# Antibody Fv variants against a secretion system sorting domain protein

The target is a bacterial secretion system C-terminal sorting domain-containing protein.

Target sequence: MWRNPTGINRFPERTFIDKIPSLTTGVLRIRFGLAKEGYVNIQVYDLTGRCVETIVNKRMGRGYYNITRSFYSHPDGVYFVKMRVGEISRMEKIIRLR

Starting Fv: VH: QVQLKQSGPGLVQPSQSLSITCTVSGFSSTNYSDHWVRQSPGKGLEWLGLIDEDGIEAYSPAFISRLSISEDNSKSQVFFKMNSLQADDTAIYFCAREDRDSSGKRSMYWGQGTSVTVSS VL: DIVMTQSQKFMSTTVGDRVSITCKASQNVGIYVAWYQQKPGQSPKLLIYSTSNRQTGVPDRFTGSGSGTDFTLTISNMQSEDLADYFCQQYNYYSNYTFGGGTKLEIK

The predicted pose of the binder on its target:
């Protein structure tokens, strides 16, 4: 669910990235917020360090964002989602099993 | 020139879902977002949400619990689905493409609108 | 939610007049205000973006001004084809755009 969704007239006071949920349906869901305009880069890497997908690479404004990606075309294995959202960055391990 | 064409039913019964398809044709930049906006006599123009060229979705907080926006870029189509419609959801629903060029110039291209009546 | 208020719902005017339509934001929106024209049975048409930049094809008689919370669309030398509803819109954030309630221009 959205970070700080109550009141509907509030925007993020701080830039944040939500924890990525498990790939229960083979779908990657990424949620984040920008407190001010900033650059967003989100990429997926395999175990060899190869970038297998660039999900976002652009400047974005203040707001709450949701991204949904099918992971069906990628082989089973371990992947790393590297996220740069404005002034913060984060990397999360995800596991695709089938 | 960018053109947007909308399809979808005009009558919806209470508590049912509304689905509208917006088909985009013509040349557009690679920096765009597709918006959904509705217009009603009592409330005027209301922004509902968007999906952009990267598939990033953003929603009005007032509609986020019952609205989903999706796309099929292979067909240049954007889909609008809103659940649990009630009488005060009666409105004309528009899709619109906001196109941004490299100089920062903004252009807006609107669909023709889909008139939706929710019978009470 | 940023509320955009157009205090005049209706304005009566005549051809050749100078008309000013105002819009007030409930909080600072910088310069990120657009103006739209809408004629009966038609979709909105973007006239002005970023407070004062005219969209391609918009006549010079349309000018936009303001900043922060107070914004104005001015039509100099009013023409009969300018009979329409006019809406302001803030887009200070990439999401949650909001529109003013509209101002309908009528010929006396």
């Amino acid at each position: 669910m959205w970070r700080n969704p109550t009141g509907i007239n509030r925007f993020p006071e701080r830039t944040f990235i939500d924890k990525i949920p498990s790939l229960t349906t083979g779908v990657l869901r990424i949620r984040f917020g920008l407190a001010k305009e900033g650059y967003v880069n989100i990429q997926v890497y395999d175990l060899t360090g190869r970038c297998v997908e660039t999900i976002v690479n652009k400047r974005m404004g203040r707001g709450y964002y949701n991204i949904t990606r099918s992971f069906y075309s990628h082989p089973d294995g371990v992947y790393f989602v590297k996220m740069r959202v404005g002034e913060i960055s984060r990397m999360e391990k995800i596991i695709r099993l089938r | 020139q960018v053109q947007l064409k909308q399809s979808g039913p005009g009558l919806v019964q209470p508590s049912q879902s509304l689905s509208i398809t917006c088909t985009v044709s013509g040349f557009s930049s690679t920096n765009y977002s597709d918006h959904w906006v509705r217009q009603s006599p009592g409330k005027g123009l209301e922004w509902l949400g968007l999906i952009d060229e990267d598939g990033i979705e953003a929603y009005s907080p007032a509609f986020i619990s019952r609205l989903s926006i999706s796309e099929d870029n292979s067909k240049s189509q954007v889909f609008f689905k809103m659940n649990s419609l009630q009488a005060d959801d009666t409105a004309i629903y528009f899709c619109a493409r906001e196109d941004r060029d490299s100089s920062g110039k903004r252009s807006m291209y609107w669909g023709q609108g889909t008139s939706v009546t929710v019978s009470s | 939610d940023i509320v955009m208020t157009q205090s005049q719902k209706f304005m009566s005017t005549t051809v050749g007049d100078r008309v000013s339509i105002t819009c007030k934001a409930s909080q600072n929106v910088g310069i990120y205000v657009a103006w739209y024209q809408q004629k009966p049975g038609q979709s909105p048409k973007l006239l002005i973006y970023s407070t004062s930049n005219r969209q391609t094809g918009v006549p010079d008689r349309f000018t936009g001004s303001g900043s922060g919370t107070d914004f104005t669309l001015t039509i100099s030398n009013m023409q009969s084809e300018d009979l329409a509803d006019y809406f302001c819109q803030q887009y200070n954030y990439y999401s949650n755009y909001t529109f003013g309630g509209g101002t309908k221009l009528e010929i006396k």

Every structure and every effect on binding described here is computed, and none has been measured by experiment.

## CDR-H2 and CDR-L3 around target Tyr65

The first mutant combines heavy I56V and light S95T (each chain is numbered sequentially). Heavy Ile56, in CDR-H2, rests against target Val56, Met60, Tyr65 and Ile67, while light Ser95, in CDR-L3, grazes target Arg62 and Gly63. The mutant scores above the starting design and becomes the incumbent. Valine keeps the hydrophobic contacts except target Val56, and threonine hydrogen-bonds to the target Arg62 backbone and leans on Tyr65. These new contacts may explain the gain, but neither edit is tested alone.

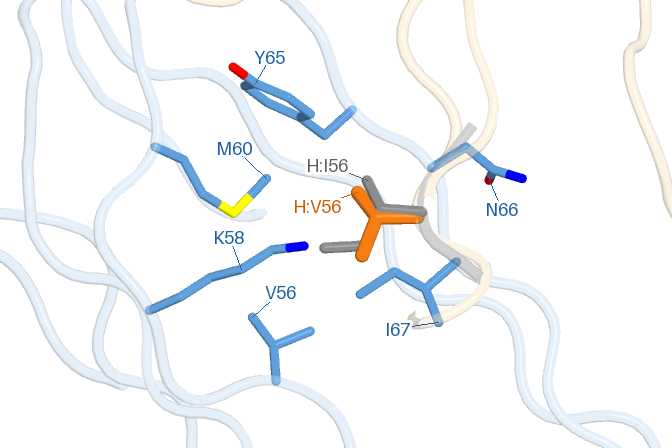
Heavy I56V, with the old side chain in gray, the new one in orange, and target residues including Val56, Met60, Tyr65 and Ile67 in blue. Here and below, any dashes link polar atoms that lie close in one sampled model; the description keeps to bonds found in a majority of the models.

Heavy Y59F and light N96F replace a tyrosine that brushes target Tyr64 and an asparagine lying against target Phe11. The predicted effect is neutral, and the incumbent stays. Heavy Phe59 makes only glancing contact with target Tyr64 and Asn66, and light Phe96 still meets target Phe11, so little appears to be gained or lost.

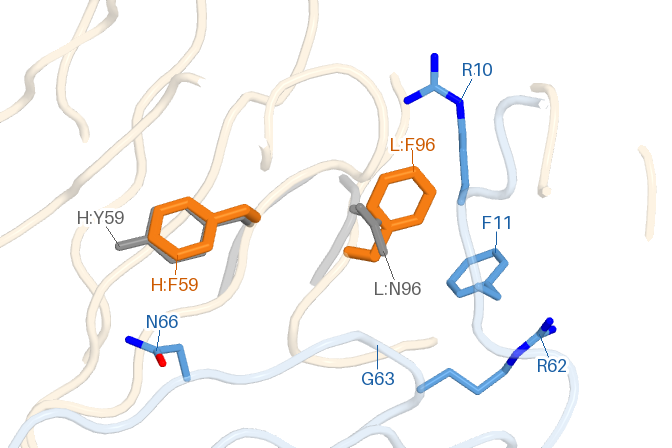
Light N96F and heavy Y59F near target Phe11, Arg62 and Asn66.

Heavy Y59R comes with light Y93V and T95E. The tyrosines skim target Tyr64 and Arg62, respectively, while light Thr95 engages the target's Arg62 backbone and Tyr65. The result is a large predicted loss. The mutant cannot be placed reliably on the target, so its contacts are unknown; a charged glutamate beside target Tyr65 is one possible liability.

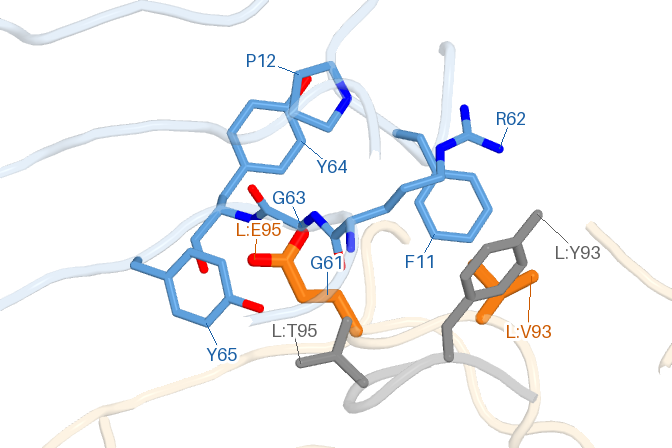
Light T95E and Y93V, laid onto the earlier pose, near target Phe11, Arg62 and Tyr65.

Heavy V56L and R106I are paired with light T95P. Heavy Val56 sits on target Met60, Tyr65 and Ile67, light Thr95 bonds to the target Arg62 backbone, and heavy Arg106, in CDR-H3, has no lasting target contact. This mutant scores far below the incumbent, with no dependable binding geometry to show why.

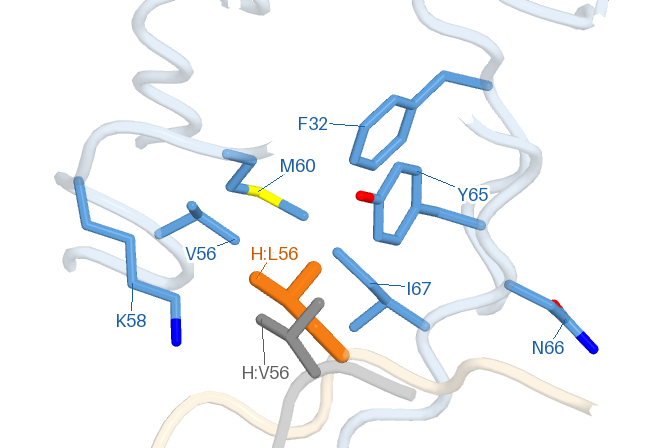
Heavy V56L among target Val56, Met60, Tyr65 and Ile67.

Another mutant carries only heavy V56L and light T95P, altering the same contacts around target Tyr65. It is expected to be a much weaker binder and has no well-defined placement, so the preceding loss does not require heavy R106I. Leucine may fit poorly where the β-branched valine and isoleucine are accommodated, or proline may distort CDR-L3.

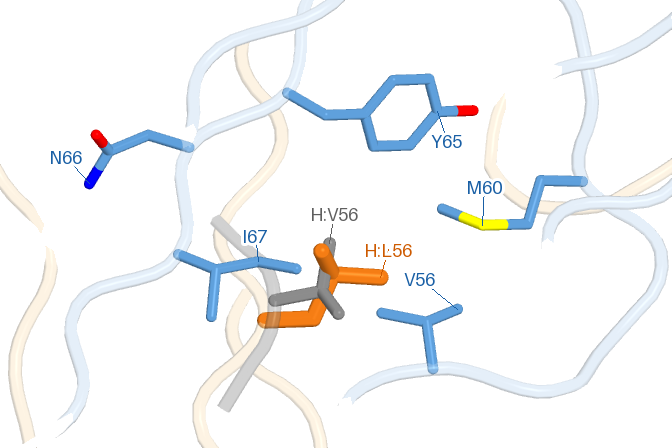
Heavy V56L beside target Met60, Tyr65, Asn66 and Ile67.

Heavy D52P and V56Y change an aspartate salt-bridged to target Lys58 and the valine on target Met60, Tyr65 and Ile67. The predicted effect is strongly negative, and the complex is uncertain. Proline cannot form the salt bridge and tyrosine may overfill the hydrophobic patch; either could account for the loss.

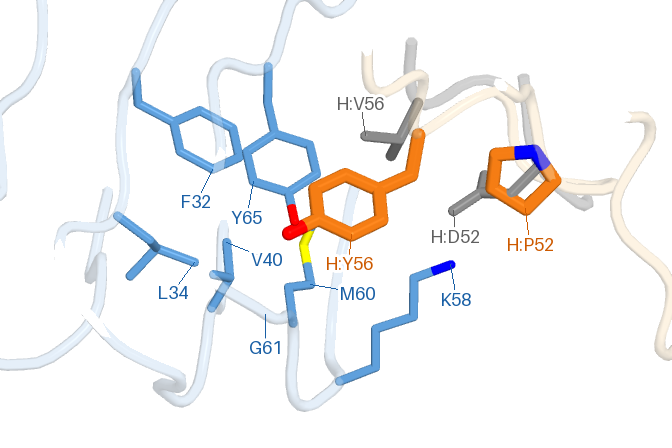
Heavy V56Y and D52P, laid onto the earlier pose, near target Lys58, Met60 and Tyr65.

## CDR-L3 and the target's Gly61–Arg62 loop

Light Y93N replaces a tyrosine that only grazes target Arg62 in the incumbent, and light T95S restores serine where threonine contacts the target's Arg62 backbone and Tyr65. A predicted gain makes this mutant the incumbent. Light Asn93 rests on target Gly61 and hydrogen-bonds to the Gly61 and Arg62 backbone. Light Ser95 now bonds to target Tyr65, and the unedited light Tyr94 gains a hydrogen bond to target Lys58. A compact amide plausibly suits the exposed loop backbone better than a bulky ring, although the edits' contributions are not separated.

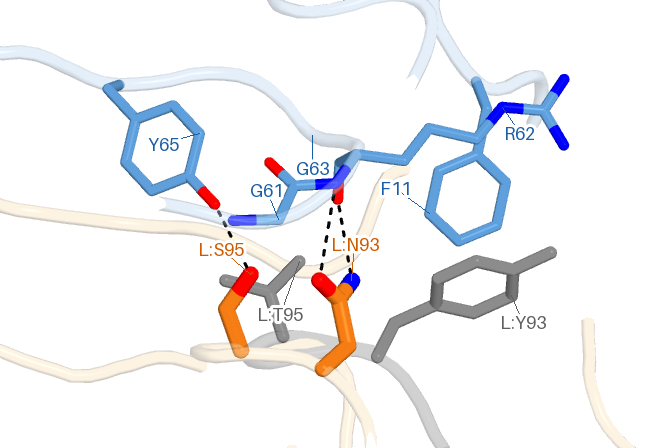
Light Y93N and T95S beside target Gly61, Arg62 and Tyr65.

Light N93T and Y94F alter that asparagine and the adjacent tyrosine, which bonds to target Lys58 and lies against Lys58, Met60 and Tyr65. The mutant scores far below the incumbent and lacks a trustworthy pose. Removing the amide and the tyrosine hydroxyl probably costs hydrogen bonds that position CDR-L3.

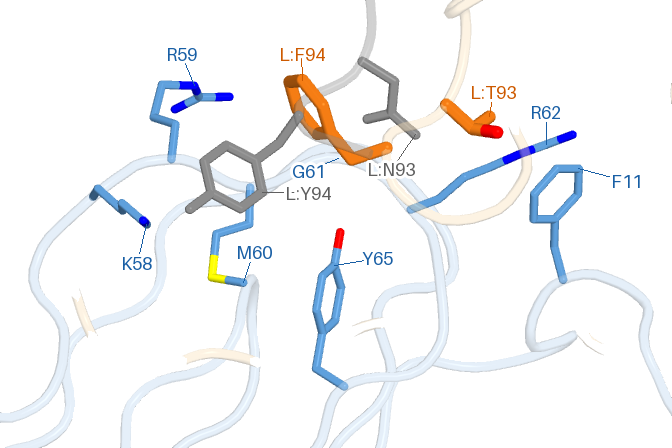
Light Y94F and N93T near target Lys58, Met60, Gly61 and Arg62.

Heavy A58V joins light N93Y and S95N. Heavy Ala58 and light Ser95 both contact target Tyr65, while light Asn93 holds the target loop backbone. A large predicted loss follows, with no reliable complex. Tyrosine at light 93 is compatible with earlier poses, so crowding of target Tyr65 by the other, enlarged side chains may contribute.

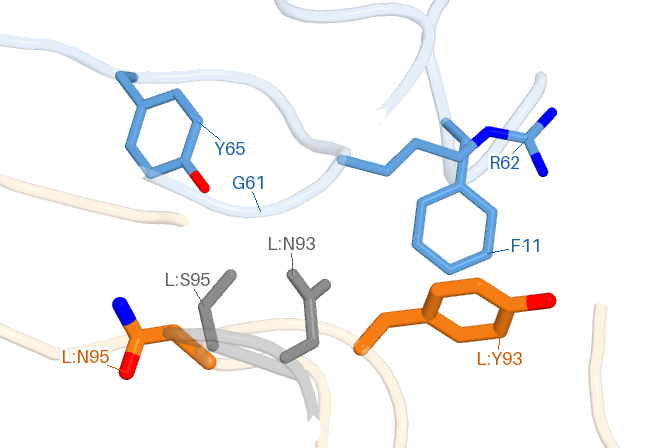
Light N93Y and S95N near target Phe11, Gly61, Arg62 and Tyr65.

Light N93Y and Y94P exchange the residues bonded to the target's loop backbone and Lys58, respectively. This mutant is expected to be a weaker binder than the incumbent. Light Tyr93 lies against target Phe11 and Arg62, while light Pro94 hardly reaches target Gly61 and Tyr65. The Fv shifts: heavy Glu57 bonds to target Thr68 and light Asp1 pairs with target Arg10, but heavy Pro61 leaves target Asn9 and Phe11, and heavy Ile64 leaves target Tyr64. The new contacts apparently do not repay those lost.

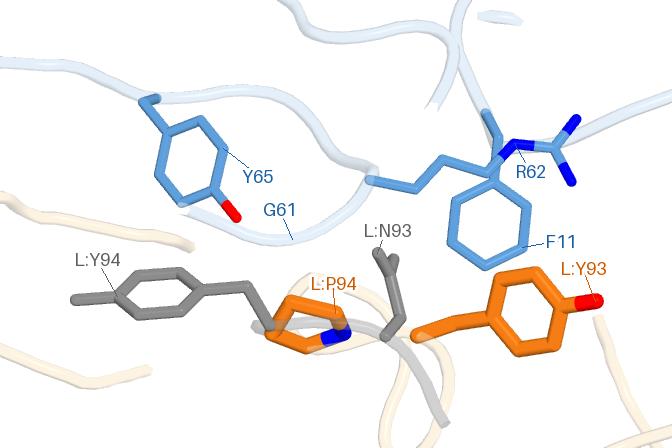
Light Y94P and N93Y, with the old binder laid onto the new pose, near target Phe11, Gly61, Arg62 and Tyr65.

## The surface spanning target Arg69, Lys58 and Phe11

Heavy S33A and D34V change CDR-H1 residues without persistent target contacts, and heavy G55R replaces a CDR-H2 glycine that brushes target Asn66, Ile67 and Thr68. The predicted effect is positive, and all three edits pass into the new incumbent. Heavy Arg55 lies against target Arg69 despite their like charges, heavy Pro61 gains contact with target Tyr64, and the CDR-H1 positions still make no steady contact. Added packing may outweigh the repulsion, or the CDR-H1 edits may act indirectly; the contacts do not settle this.

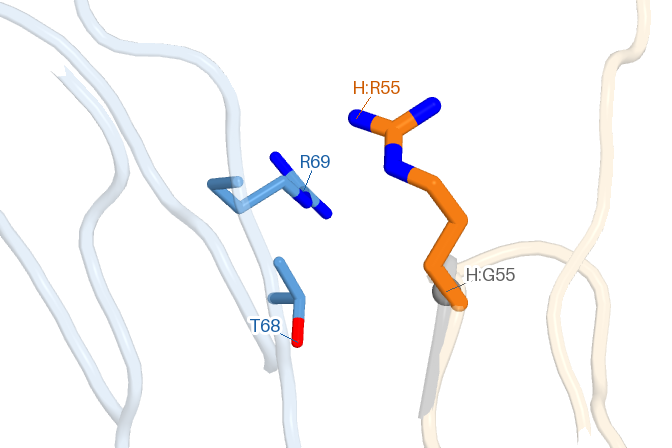
Heavy G55R beside target Thr68 and Arg69.

Heavy A58V and light N96R enlarge residues resting on target Tyr65 and Phe11, respectively. The mutant scores far below the incumbent, and its placement is unresolved. Valine may again crowd target Tyr65, and arginine may be repelled by target Arg10 and Arg62.

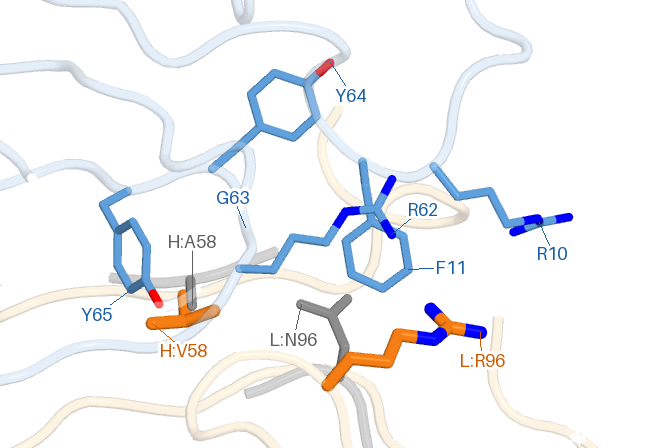
Light N96R and heavy A58V near target Arg10, Phe11, Arg62 and Tyr65.

Heavy D52E lengthens a salt-bridge partner of target Lys58, and heavy R55Y replaces the arginine alongside target Arg69. A much weaker binder is expected, and no credible pose emerges. Because glutamate keeps the charge, the cause may be the salt bridge's geometry or a poor fit for the new ring.

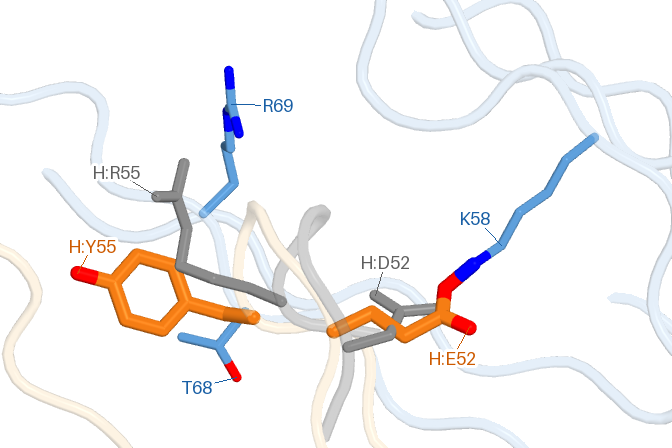
Heavy R55Y and D52E near target Lys58, Thr68 and Arg69.

Heavy D54N accompanies light N96D. Heavy Asp54 forms a salt bridge with target Lys58 and bonds through its backbone to target Arg69; light Asn96 touches target Phe11. The predicted loss is large. Heavy Asn54 keeps the backbone bond and hydrogen-bonds to target Lys58 and the Ile55 backbone, while light Asp96 stays on target Phe11. Light Tyr94 and Ser95 gain packing against target Tyr65, but heavy Pro61 loses target Asn9, Phe11 and Tyr64. Neutral hydrogen bonds may be a poor substitute for the charge pair, and the lost framework contacts may add to the cost.

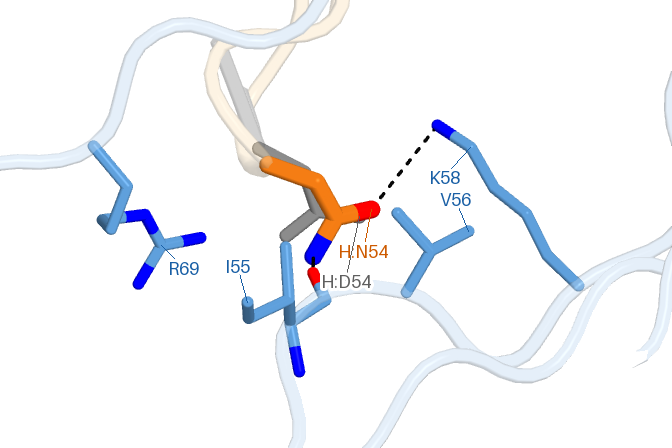
Heavy D54N beside target Ile55, Val56, Lys58 and Arg69.

Heavy E53D shortens another acidic partner of target Lys58, and heavy A58W replaces the alanine against target Tyr65. The predicted effect is strongly negative, leaving no dependable model of the complex. Tryptophan is probably too large for this site, and aspartate may fall short of the lysine.

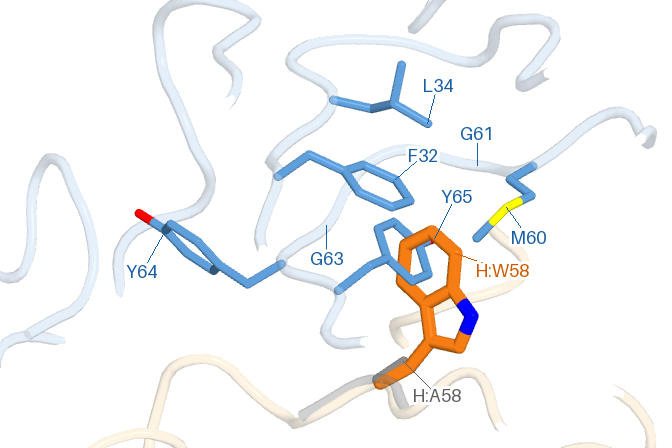
Heavy A58W, laid onto the earlier pose, near target Met60, Tyr64 and Tyr65.

Heavy Y59W and light Y94L replace a tyrosine skimming target Trp2 and Tyr64 and another that bonds to target Lys58 and covers Met60. The mutant scores far below the incumbent. Heavy Trp59 settles against target Trp2 and Asn66, but light Leu94 only grazes target Gly61. Light Asn93 also loses its bond to the target Arg62 backbone, and heavy Pro61 its contact with target Tyr64. A loosened CDR-L3 likely outweighs the added tryptophan packing.

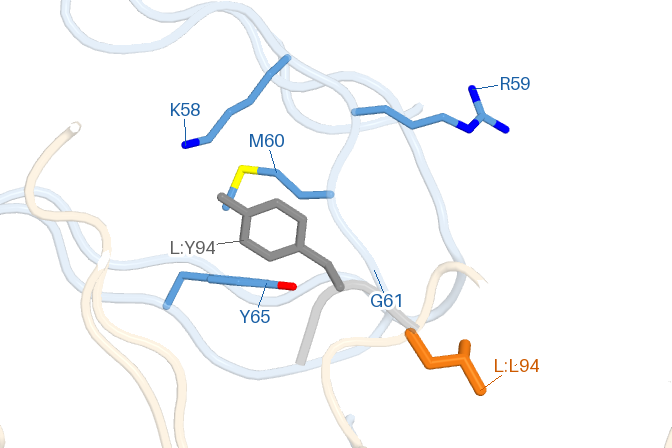
Light Y94L near target Lys58, Met60, Gly61 and Tyr65.

Heavy D54Y, light N93S and light N96D alter residues that engage target Lys58 and Arg69, the Gly61–Arg62 loop, and Phe11, respectively. The outcome is a large predicted loss. Heavy Tyr54 lies along target Val56, Asn57 and Lys58, bonding to the Asn57 backbone and still to Arg69. Heavy Val56 reaches target Val56, and light Asp96 forms a salt bridge with target Arg62, but light Ser93 scarcely meets target Glu37 and Gly61. The additions seem unable to replace heavy Asp54's salt bridge and light Asn93's hold on the loop.

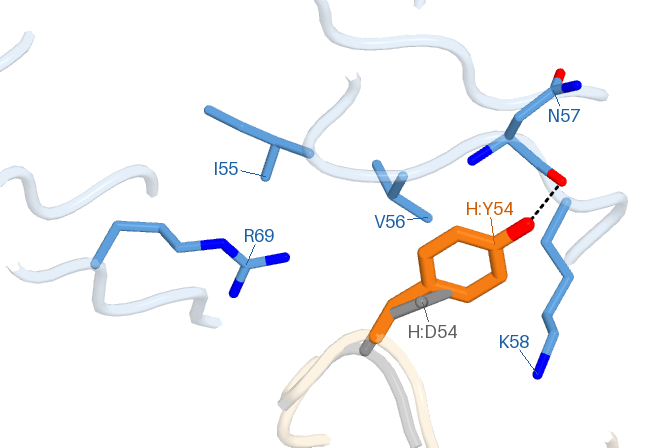
Heavy D54Y beside target Val56, Asn57, Lys58 and Arg69.

## The whole interface

The best design carries heavy S33A, D34V, G55R and I56V with light Y93N, and is expected to be a much stronger binder than the starting Fv. Its interface is modelled with confidence.

Final Fv: VH: QVQLKQSGPGLVQPSQSLSITCTVSGFSSTNYAVHWVRQSPGKGLEWLGLIDEDRVEAYSPAFISRLSISEDNSKSQVFFKMNSLQADDTAIYFCAREDRDSSGKRSMYWGQGTSVTVSS VL: DIVMTQSQKFMSTTVGDRVSITCKASQNVGIYVAWYQQKPGQSPKLLIYSTSNRQTGVPDRFTGSGSGTDFTLTISNMQSEDLADYFCQQYNNYSNYTFGGGTKLEIK

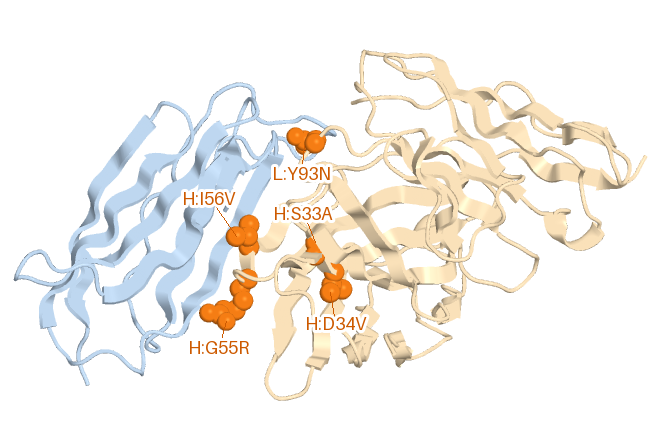
The final complex, with the target in pale blue, the binder in pale orange and side chains that differ from the start as orange spheres.

The predictions favor an interface carried by CDR-H2 and CDR-L3, although every mutant combines edits, so preferences at single positions are inferences. In the heavy chain, they favor acidic Asp52, Glu53 and Asp54 around target Lys58, a compact β-branched residue at 56 on target Met60, Tyr65 and Ile67, and a small alanine at 58. Heavy Glu57 pairs backbone to backbone with target Asn66, and heavy Arg55 is tolerated against target Arg69. Heavy framework residues Pro61 and Ile64 extend the contact to target Tyr64 and the target's N-terminal region.

In the light chain, they favor asparagine at 93 for the target loop backbone, tyrosine at 94 for target Lys58 and Met60, a small hydroxyl side chain at 95, and an uncharged asparagine or phenylalanine at 96 against target Phe11.

They argue against altering the acidic cluster, putting leucine or tyrosine at heavy 56, enlarging heavy 58, replacing light Tyr94, adding charge at light 95 or 96, and introducing proline into either contact loop. New contacts do not rescue the predicted binding of any mutant that gives up a salt bridge or hydrogen bond to target Lys58.